Swapping residues in a nanobody against a helix-turn-helix regulator

The target was a helix-turn-helix transcriptional regulator from Campylobacterales, possibly just one domain of it. The site centered on a positively charged helix near its N-terminus, the loop that follows, and a stretch near the C-terminus. Nothing was tested at the bench, so every structure and every change in binding here came from a model.

Target sequence: MEAYQKIKMIRKILGLSQEEFASKIGMKQRNYSYLENGQYELSYRVLRSIIETYDVNLCWFWYGKGEMFCK

Starting nanobody: QVQLVESGGGLAQAGGSLRLSCAASGRTDDDDVMAWFRQPPGKEREFVAAGIFSEGLTYYADSVKGRFTISRDNAKNTVYLQMNSLKPEDTAVYYCAAILSDSYSSPESRYYWGQGTQVTVSS

Predicted structure:
């Protein structure tokens, strides 16, 4: 899975709309939609915000090791 | 809304296989998440597997990777969980779930659950 596909899976498993997911990380829905569809590169700053906001496991995100979310 | 009915549970020996089915009725979209959860005896419900079949994306809990496979038959509107190399720790009630993120309802009401099917794995 590409990074943008992993972000889409995170959002959908959480049951959040694009607008809901984006608002919690300080993004407008339109800009988030471009990110989730792979239409521009994922910045470190945005990735950090996603990981911290939703408790995403970095080892899973980068290496596919462990669970999607931190316990 | 969405109704989910699981079947295919039962008793298996360690190392054996079972195939669970989840029949979905009502409104489902190819873009929704279809998932399996399980609740082991005396434990909280835990994630097993999920798929976004329109995107060909799947995600598995670490404990089942390489042993379990989630799939779908669109012609029958049925989601499967193929469980191979079963272990006693796989003993649980297995629940099918649909997660509809584009619903107008609150996030908590976007999860639709089946009633569950018991899987018991003996040593």

Numbering runs sequentially along each chain rather than following an antibody scheme. Every swap was in the nanobody, and each mutant was compared with the parent sequence, meaning the best design up to that point.

The first mutant was D31W/R110K. In CDR1, the backbone of Asp31 hydrogen-bonded to target Lys12. In CDR3, Arg110 bonded to the backbone of target Gly15 and formed a salt bridge with target Glu20. Predicted binding was lower. Trp31 found no steady partner, Lys110 only grazed Gly15, and the pose shifted. Lost polar contacts may explain it, though neither swap was tried alone.

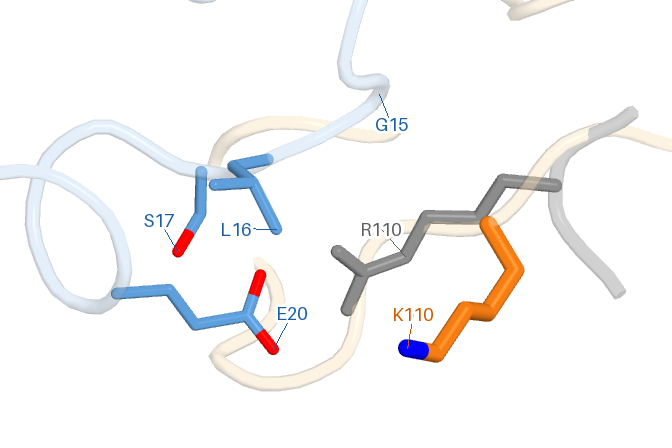
R110K near target Gly15, Leu16, Ser17 and Glu20, with the old side chain in gray, the new one in orange and target residues in blue. In every panel, a dashed line is a polar contact in that particular model; some don't hold up in repeat predictions, and the text doesn't count them.

I99E changed a CDR3 isoleucine that lightly touched target Lys12, Ile13 and Gly15. Against the parent sequence, its modelled binding was judged far worse. No reliable pose emerged. A carboxylate is costly to bury, which may have outweighed any attraction to the lysine.

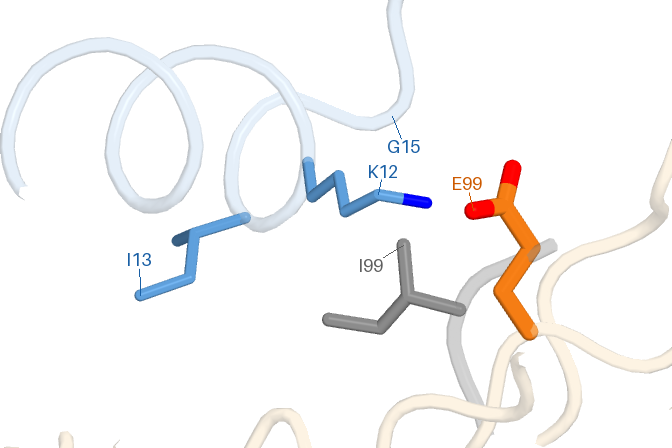
I99E laid onto the earlier pose, with target Lys12, Ile13 and Gly15.

Y111K replaced a CDR3 tyrosine that hydrogen-bonded to the backbone of target Ile13. Per the model, this probably left affinity about the same, and the parent stayed. Lys111 made no lasting contact, but nanobody Val33 now packed on Ile13, perhaps compensating.

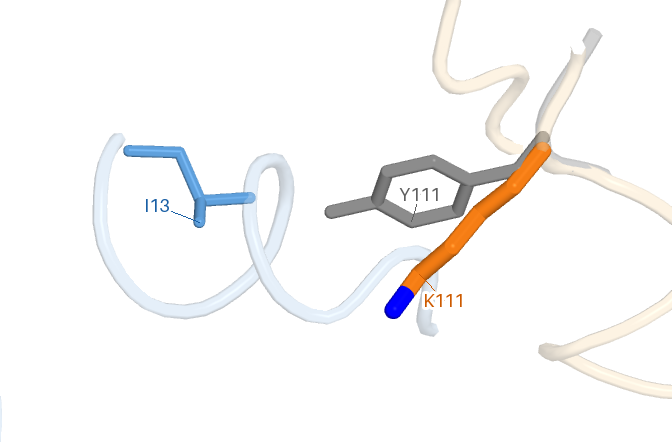
Y111K beside target Ile13.

T58L altered a CDR2 threonine that only brushed target Met1 and Met9. Here the prediction was that binding improved, and this became the parent sequence. Leu58 touched the same methionines just as lightly, so the contacts did not explain the gain.

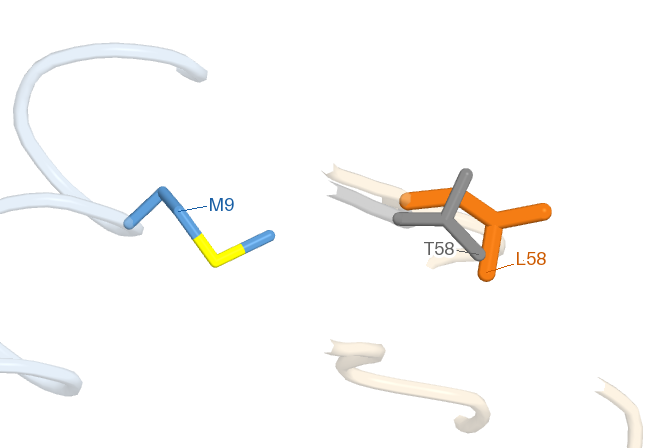
T58L near target Met9.

Next came V33A/S101T. Val33 in CDR1 rested on target Lys12, while Ser101 in CDR3 packed on target Lys12 and Gly15 and paired backbones with Ser17. Computed binding after these swaps was stronger, and both were carried forward. Ala33 hardly reached Lys12, Thr101 traded the Ser17 bond for packing on Leu16, and nanobody Asp31 gained a salt bridge to target Lys8. The extra methyl may have suited the target loop, but the credit belonged to the pair.

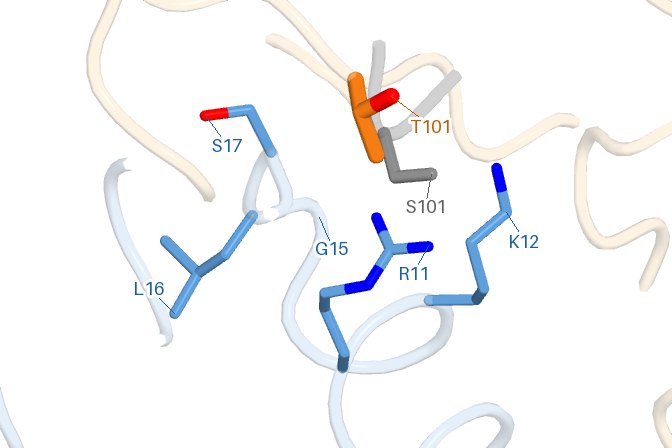
S101T with target Arg11, Lys12, Gly15, Leu16 and Ser17.

I99F put an aromatic ring in place of the isoleucine, which by then packed on target Ile13. Binding was predicted to be much lower. The model could not place the nanobody with confidence, suggesting that the ring was too bulky and that hydrophobicity alone was insufficient.

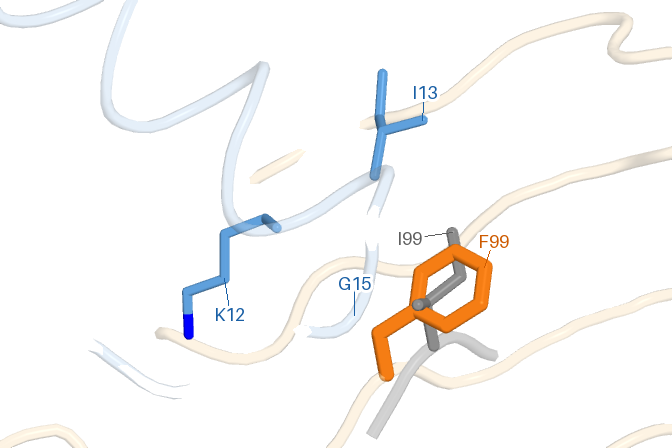
I99F with target Lys12, Ile13 and Gly15.

Y59V/T101F changed two well-connected residues. Tyr59 in CDR2 lay against target Met9, Trp60 and Met68 and hydrogen-bonded to Glu67 and the Met68 backbone, while Thr101 sat on target Lys12, Gly15 and Leu16. The model judged binding far worse than the parent's. Val59 kept the packing but lost both hydrogen bonds, and Phe101 left the threonine's partners for Ser17. Either change could have been responsible.

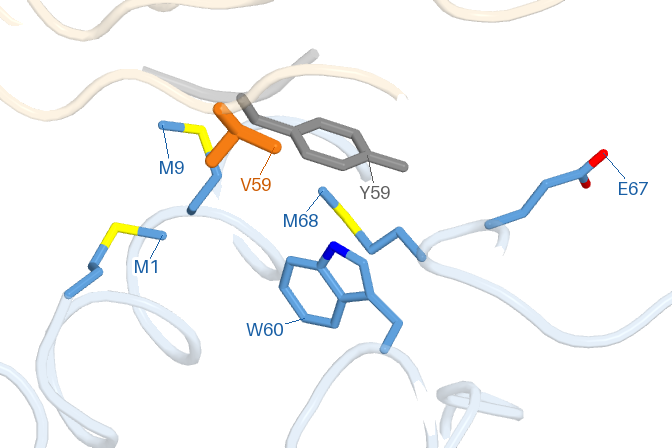
Y59V with target Met1, Met9, Trp60, Glu67 and Met68.

T101R/D102N replaced that same threonine along with Asp102, which had no steady partner. According to the model, this probably lowered affinity a great deal. Arg101 packed on target Ser17 and came close to target Arg11, Asn102 stayed unengaged, and nanobody Pro107 lost target Leu16. Adding positive charge and removing negative charge beside a basic helix was plausibly unfavorable.

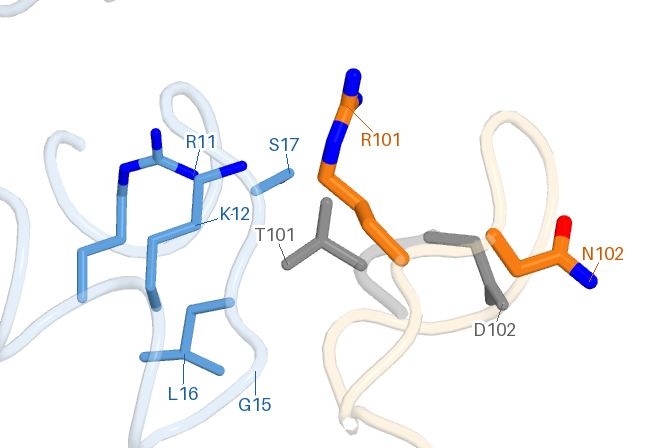
T101R/D102N with target Arg11, Lys12, Gly15, Leu16 and Ser17.

T101N changed only the threonine nestled against target Lys12, Gly15 and Leu16. The computed result was that binding deteriorated sharply. Asn101 merely skimmed target Arg11, Lys12 and Gln18, and nanobody Pro107 again came off Leu16. Even a modestly longer polar side chain apparently fitted this spot poorly.

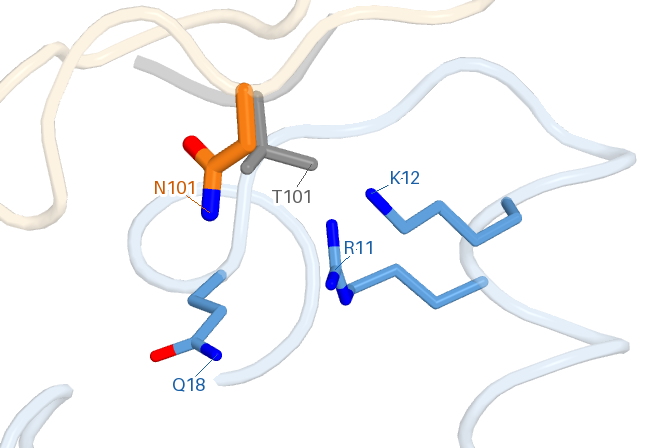
T101N with target Arg11, Lys12 and Gln18, the old binder laid onto the new pose.

T101S/P107S restored the original serine and replaced the CDR3 proline, removing two side chains that packed on target Leu16. Expected binding was about the same, so the parent was retained. Ser101 hydrogen-bonded to the backbones of target Lys12 and Ser17, while Ser107 made no steady contact. Nanobody Asp31 lost its salt bridges to Lys8 and Lys12, but Asp102 formed new ones to Arg11 and Lys12, so the changes may have cancelled.

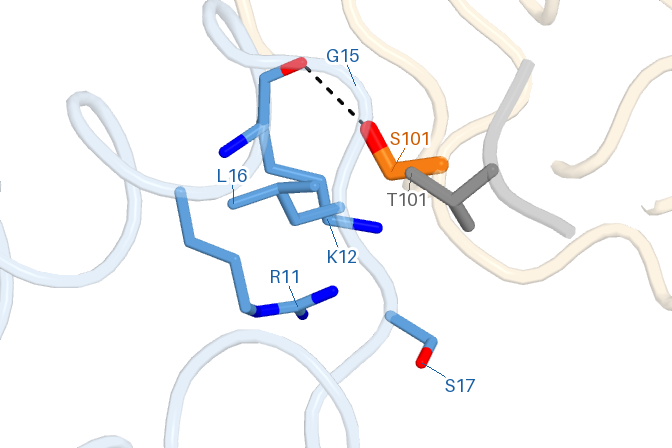
T101S with target Arg11, Lys12, Gly15, Leu16 and Ser17.

I99Q/Y111E changed two residues that met target Ile13, the isoleucine by packing and the tyrosine by a hydrogen bond. Predicted binding was far lower. The pose moved, with Gln99 on target Lys12 and Gly15, Glu111 on Gly15, and nanobody Tyr59 no longer bonded to target Glu67. A new hydrogen bond from Gln99 to the Gly15 backbone seemingly could not make up for leaving Ile13.

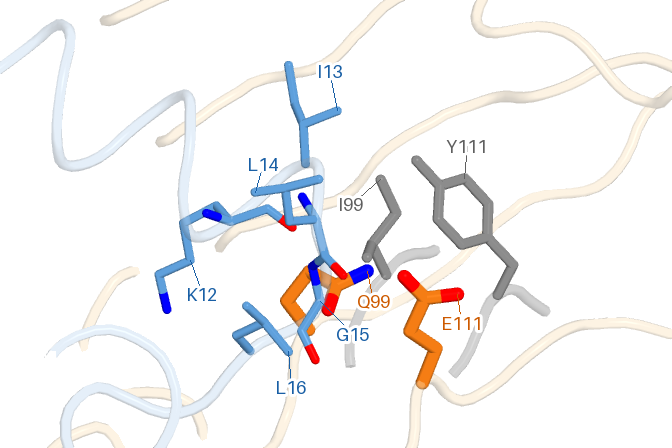
I99Q/Y111E with target Lys12, Ile13, Leu14, Gly15 and Leu16.

I99V trimmed a single carbon from the side chain resting on target Ile13. Compared with the parent sequence, its computed binding was much worse. Val99 only grazed target Lys12 and Gly15, the pose shifted, and nanobody Pro107 and Arg110 lost their contacts. Isoleucine's reach to Ile13 probably helped seat CDR3.

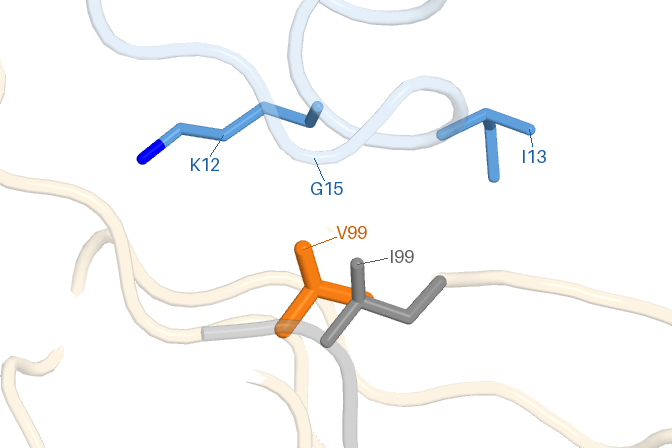
I99V with target Lys12, Ile13 and Gly15.

In D31E/I52T, the aspartate had bridged target Lys8 and Lys12, and the CDR2 isoleucine had packed on target Met9 and Lys12. The model indicated a large drop in affinity. Glu31 held Lys12 but lost Lys8, Thr52 kept the same partners, and nanobody Pro107 left target Leu16. The missing salt bridge or a smaller, more polar group against methionine could each have contributed.

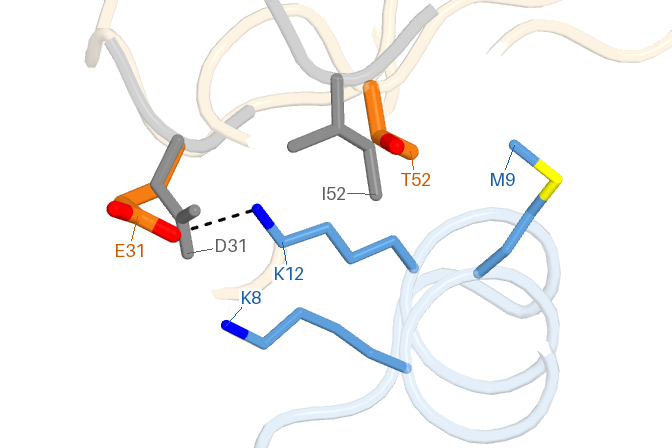
D31E/I52T with target Lys8, Met9 and Lys12.

Y59H/I99V combined the valine swap at the contact with target Ile13 with a change to the tyrosine bonded to target Glu67 and Met68. The prediction was that binding deteriorated badly. His59 still packed on Met9, Trp60 and Met68 but made neither hydrogen bond, and Val99 again missed Ile13. Since I99V had done similarly alone, the histidine's share was unclear.

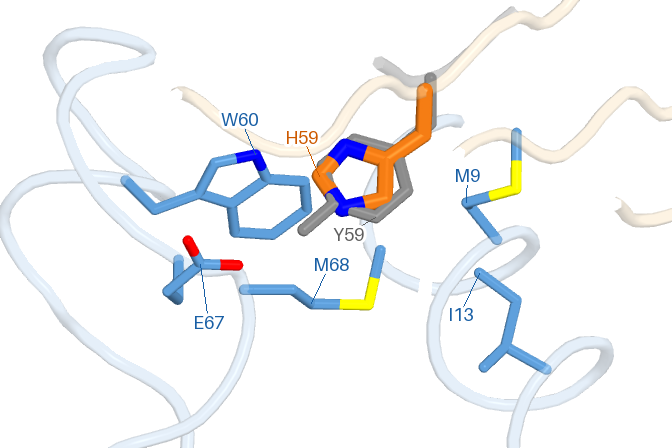
Y59H with target Met9, Ile13, Trp60, Glu67 and Met68.

L57V/R110G shortened a CDR2 leucine lying on target Met1 and Gln5 and removed the arginine that held target Gly15 and Glu20. Modelled binding was stronger, making this the new parent sequence. Gly110 had no steady contact and nanobody Pro107 left target Leu16, but Val57 added target Met9. The nanobody's Ala33, Phe47 and Ala50 also packed on target Lys12, Ile13 and Met9, respectively. The smaller residues together may have allowed a closer fit to the helix, and the arginine's salt bridge was evidently dispensable here.

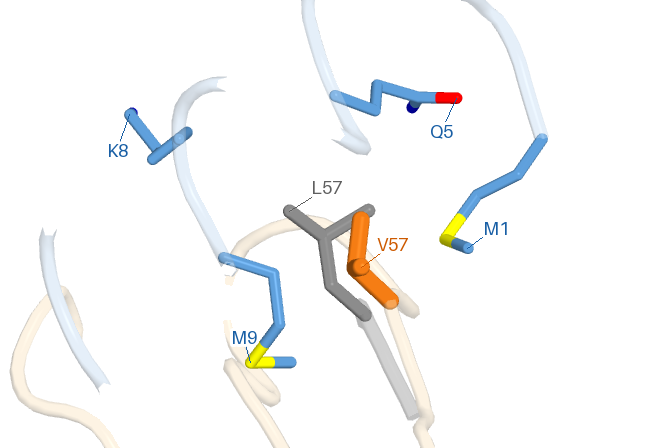
L57V with target Met1, Gln5, Lys8 and Met9.

S103R/Y104G lay in the middle of CDR3. In this parent, Ser103 paired backbones with target Gln18 and Glu19 and made a further hydrogen bond to Gln18, while Tyr104 packed on target Glu19 and Gln29 and bonded to Gln29. Binding was predicted to be lower. Arg103 kept only the backbone pairing, and Gly104 scarcely touched target Ser17 and Glu19. The lost side-chain contacts were the likely cost.

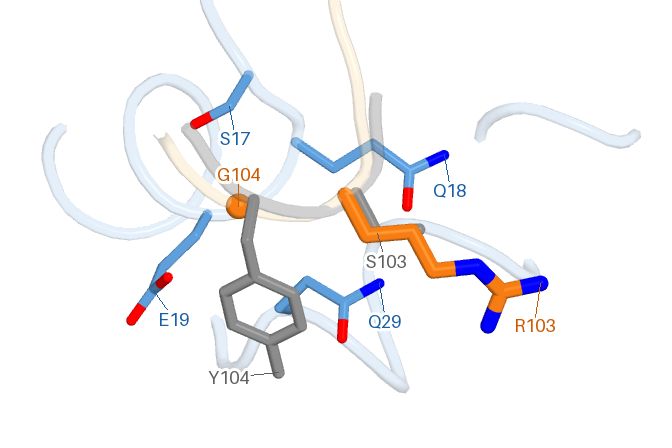
S103R/Y104G with target Ser17, Gln18, Glu19 and Gln29.

I99V/S105A shortened the isoleucine, now on target Lys12 and Ile13, and removed a serine hydroxyl bonded to target Glu20. Its binding was judged far worse by the model. There was no trustworthy pose to inspect. The result matched the earlier valine mutants, so it said little about Ser105.

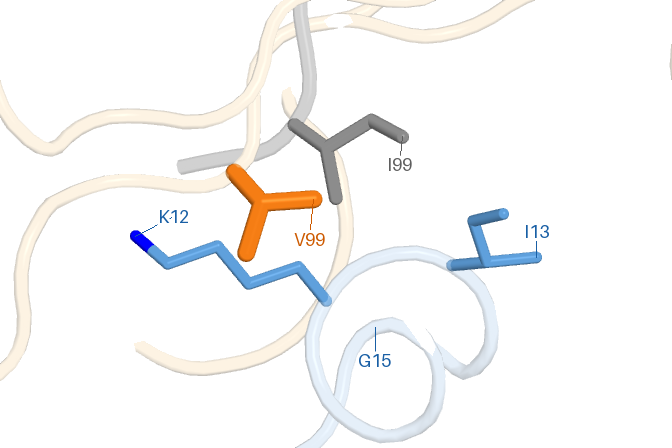
I99V with target Lys12, Ile13 and Gly15.

Y111N replaced the tyrosine, which by then both packed on target Ile13 and bonded to its backbone. Per the model, this probably reduced affinity greatly. Asn111 only brushed target Gly15, while nanobody Ile99 lost Ile13 and Ile52 lost target Lys12. Lysine had been tolerated here in the starting design, so either the tyrosine mattered more once it also packed, or asparagine was a poorer substitute.

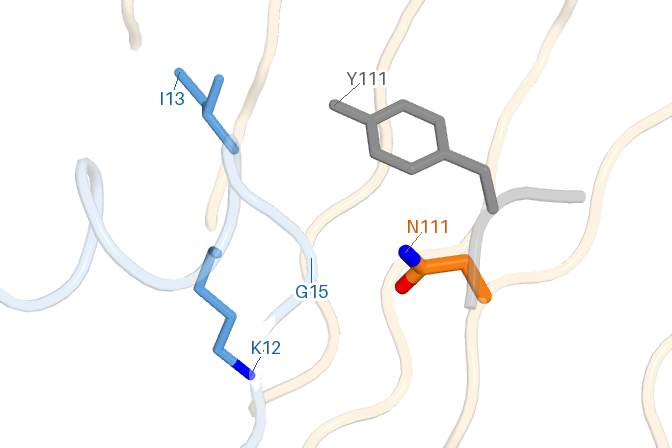
Y111N with target Lys12, Ile13 and Gly15.

E55W replaced a CDR2 glutamate that formed a salt bridge with target Lys8. The predicted outcome was that binding deteriorated steeply. No convincing pose was found. Losing the charge pair, adding a bulky ring, or both could have been the cause.

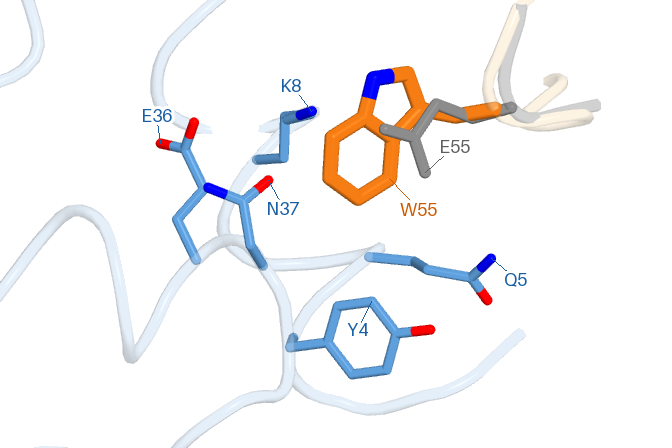
E55W laid onto the earlier pose, with target Tyr4, Gln5, Lys8, Glu36 and Asn37.

The best design overall carried V33A/L57V/T58L/S101T/R110G. Its predicted binding was far better than that of the starting nanobody, and its interface was modelled with confidence.

Final nanobody: QVQLVESGGGLAQAGGSLRLSCAASGRTDDDDAMAWFRQPPGKEREFVAAGIFSEGVLYYADSVKGRFTISRDNAKNTVYLQMNSLKPEDTAVYYCAAILTDSYSSPESGYYWGQGTQVTVSS

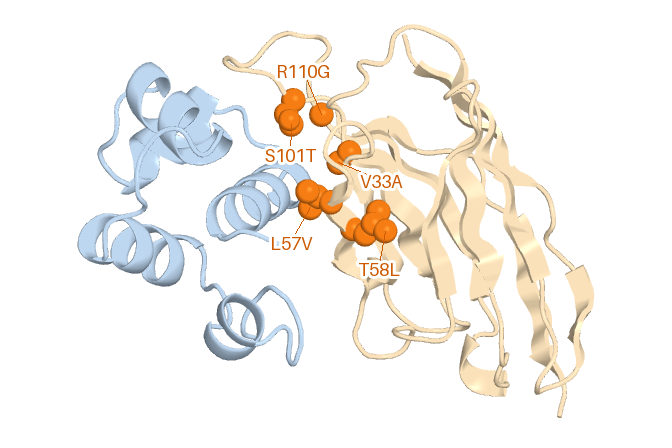
The final complex, with the target in pale blue, the nanobody in pale orange and the side chains that differ from the start as orange spheres.

Overall, the predictions favored a binder that covered target Met9 and Ile13 with closely fitting nonpolar side chains and met target Lys8 and Lys12 with acids. On the nanobody, that meant Phe47, Ala50, Ile52, Val57, Ile99 and Tyr111 for packing, with Asp31 and Glu55 supplying the charge. The evidence was clearest for Ile99, where smaller, larger and charged replacements each fared far worse alone. Position 101 suited a small hydroxyl side chain, threonine or serine, against the target loop.

At the edges, the predictions favored keeping Tyr59 for its hydrogen bonds to target Glu67 and Met68, and Ser103 and Tyr104 against target Gln18, Glu19 and Gln29, though these were only changed in pairs. Leu58 helped for no visible reason, and small residues at 33, 57 and 110 came with the other gains. The things to avoid were bulk or positive charge at 101, asparagine at 101 or 111, tryptophan in place of the acids, and any swap at 99.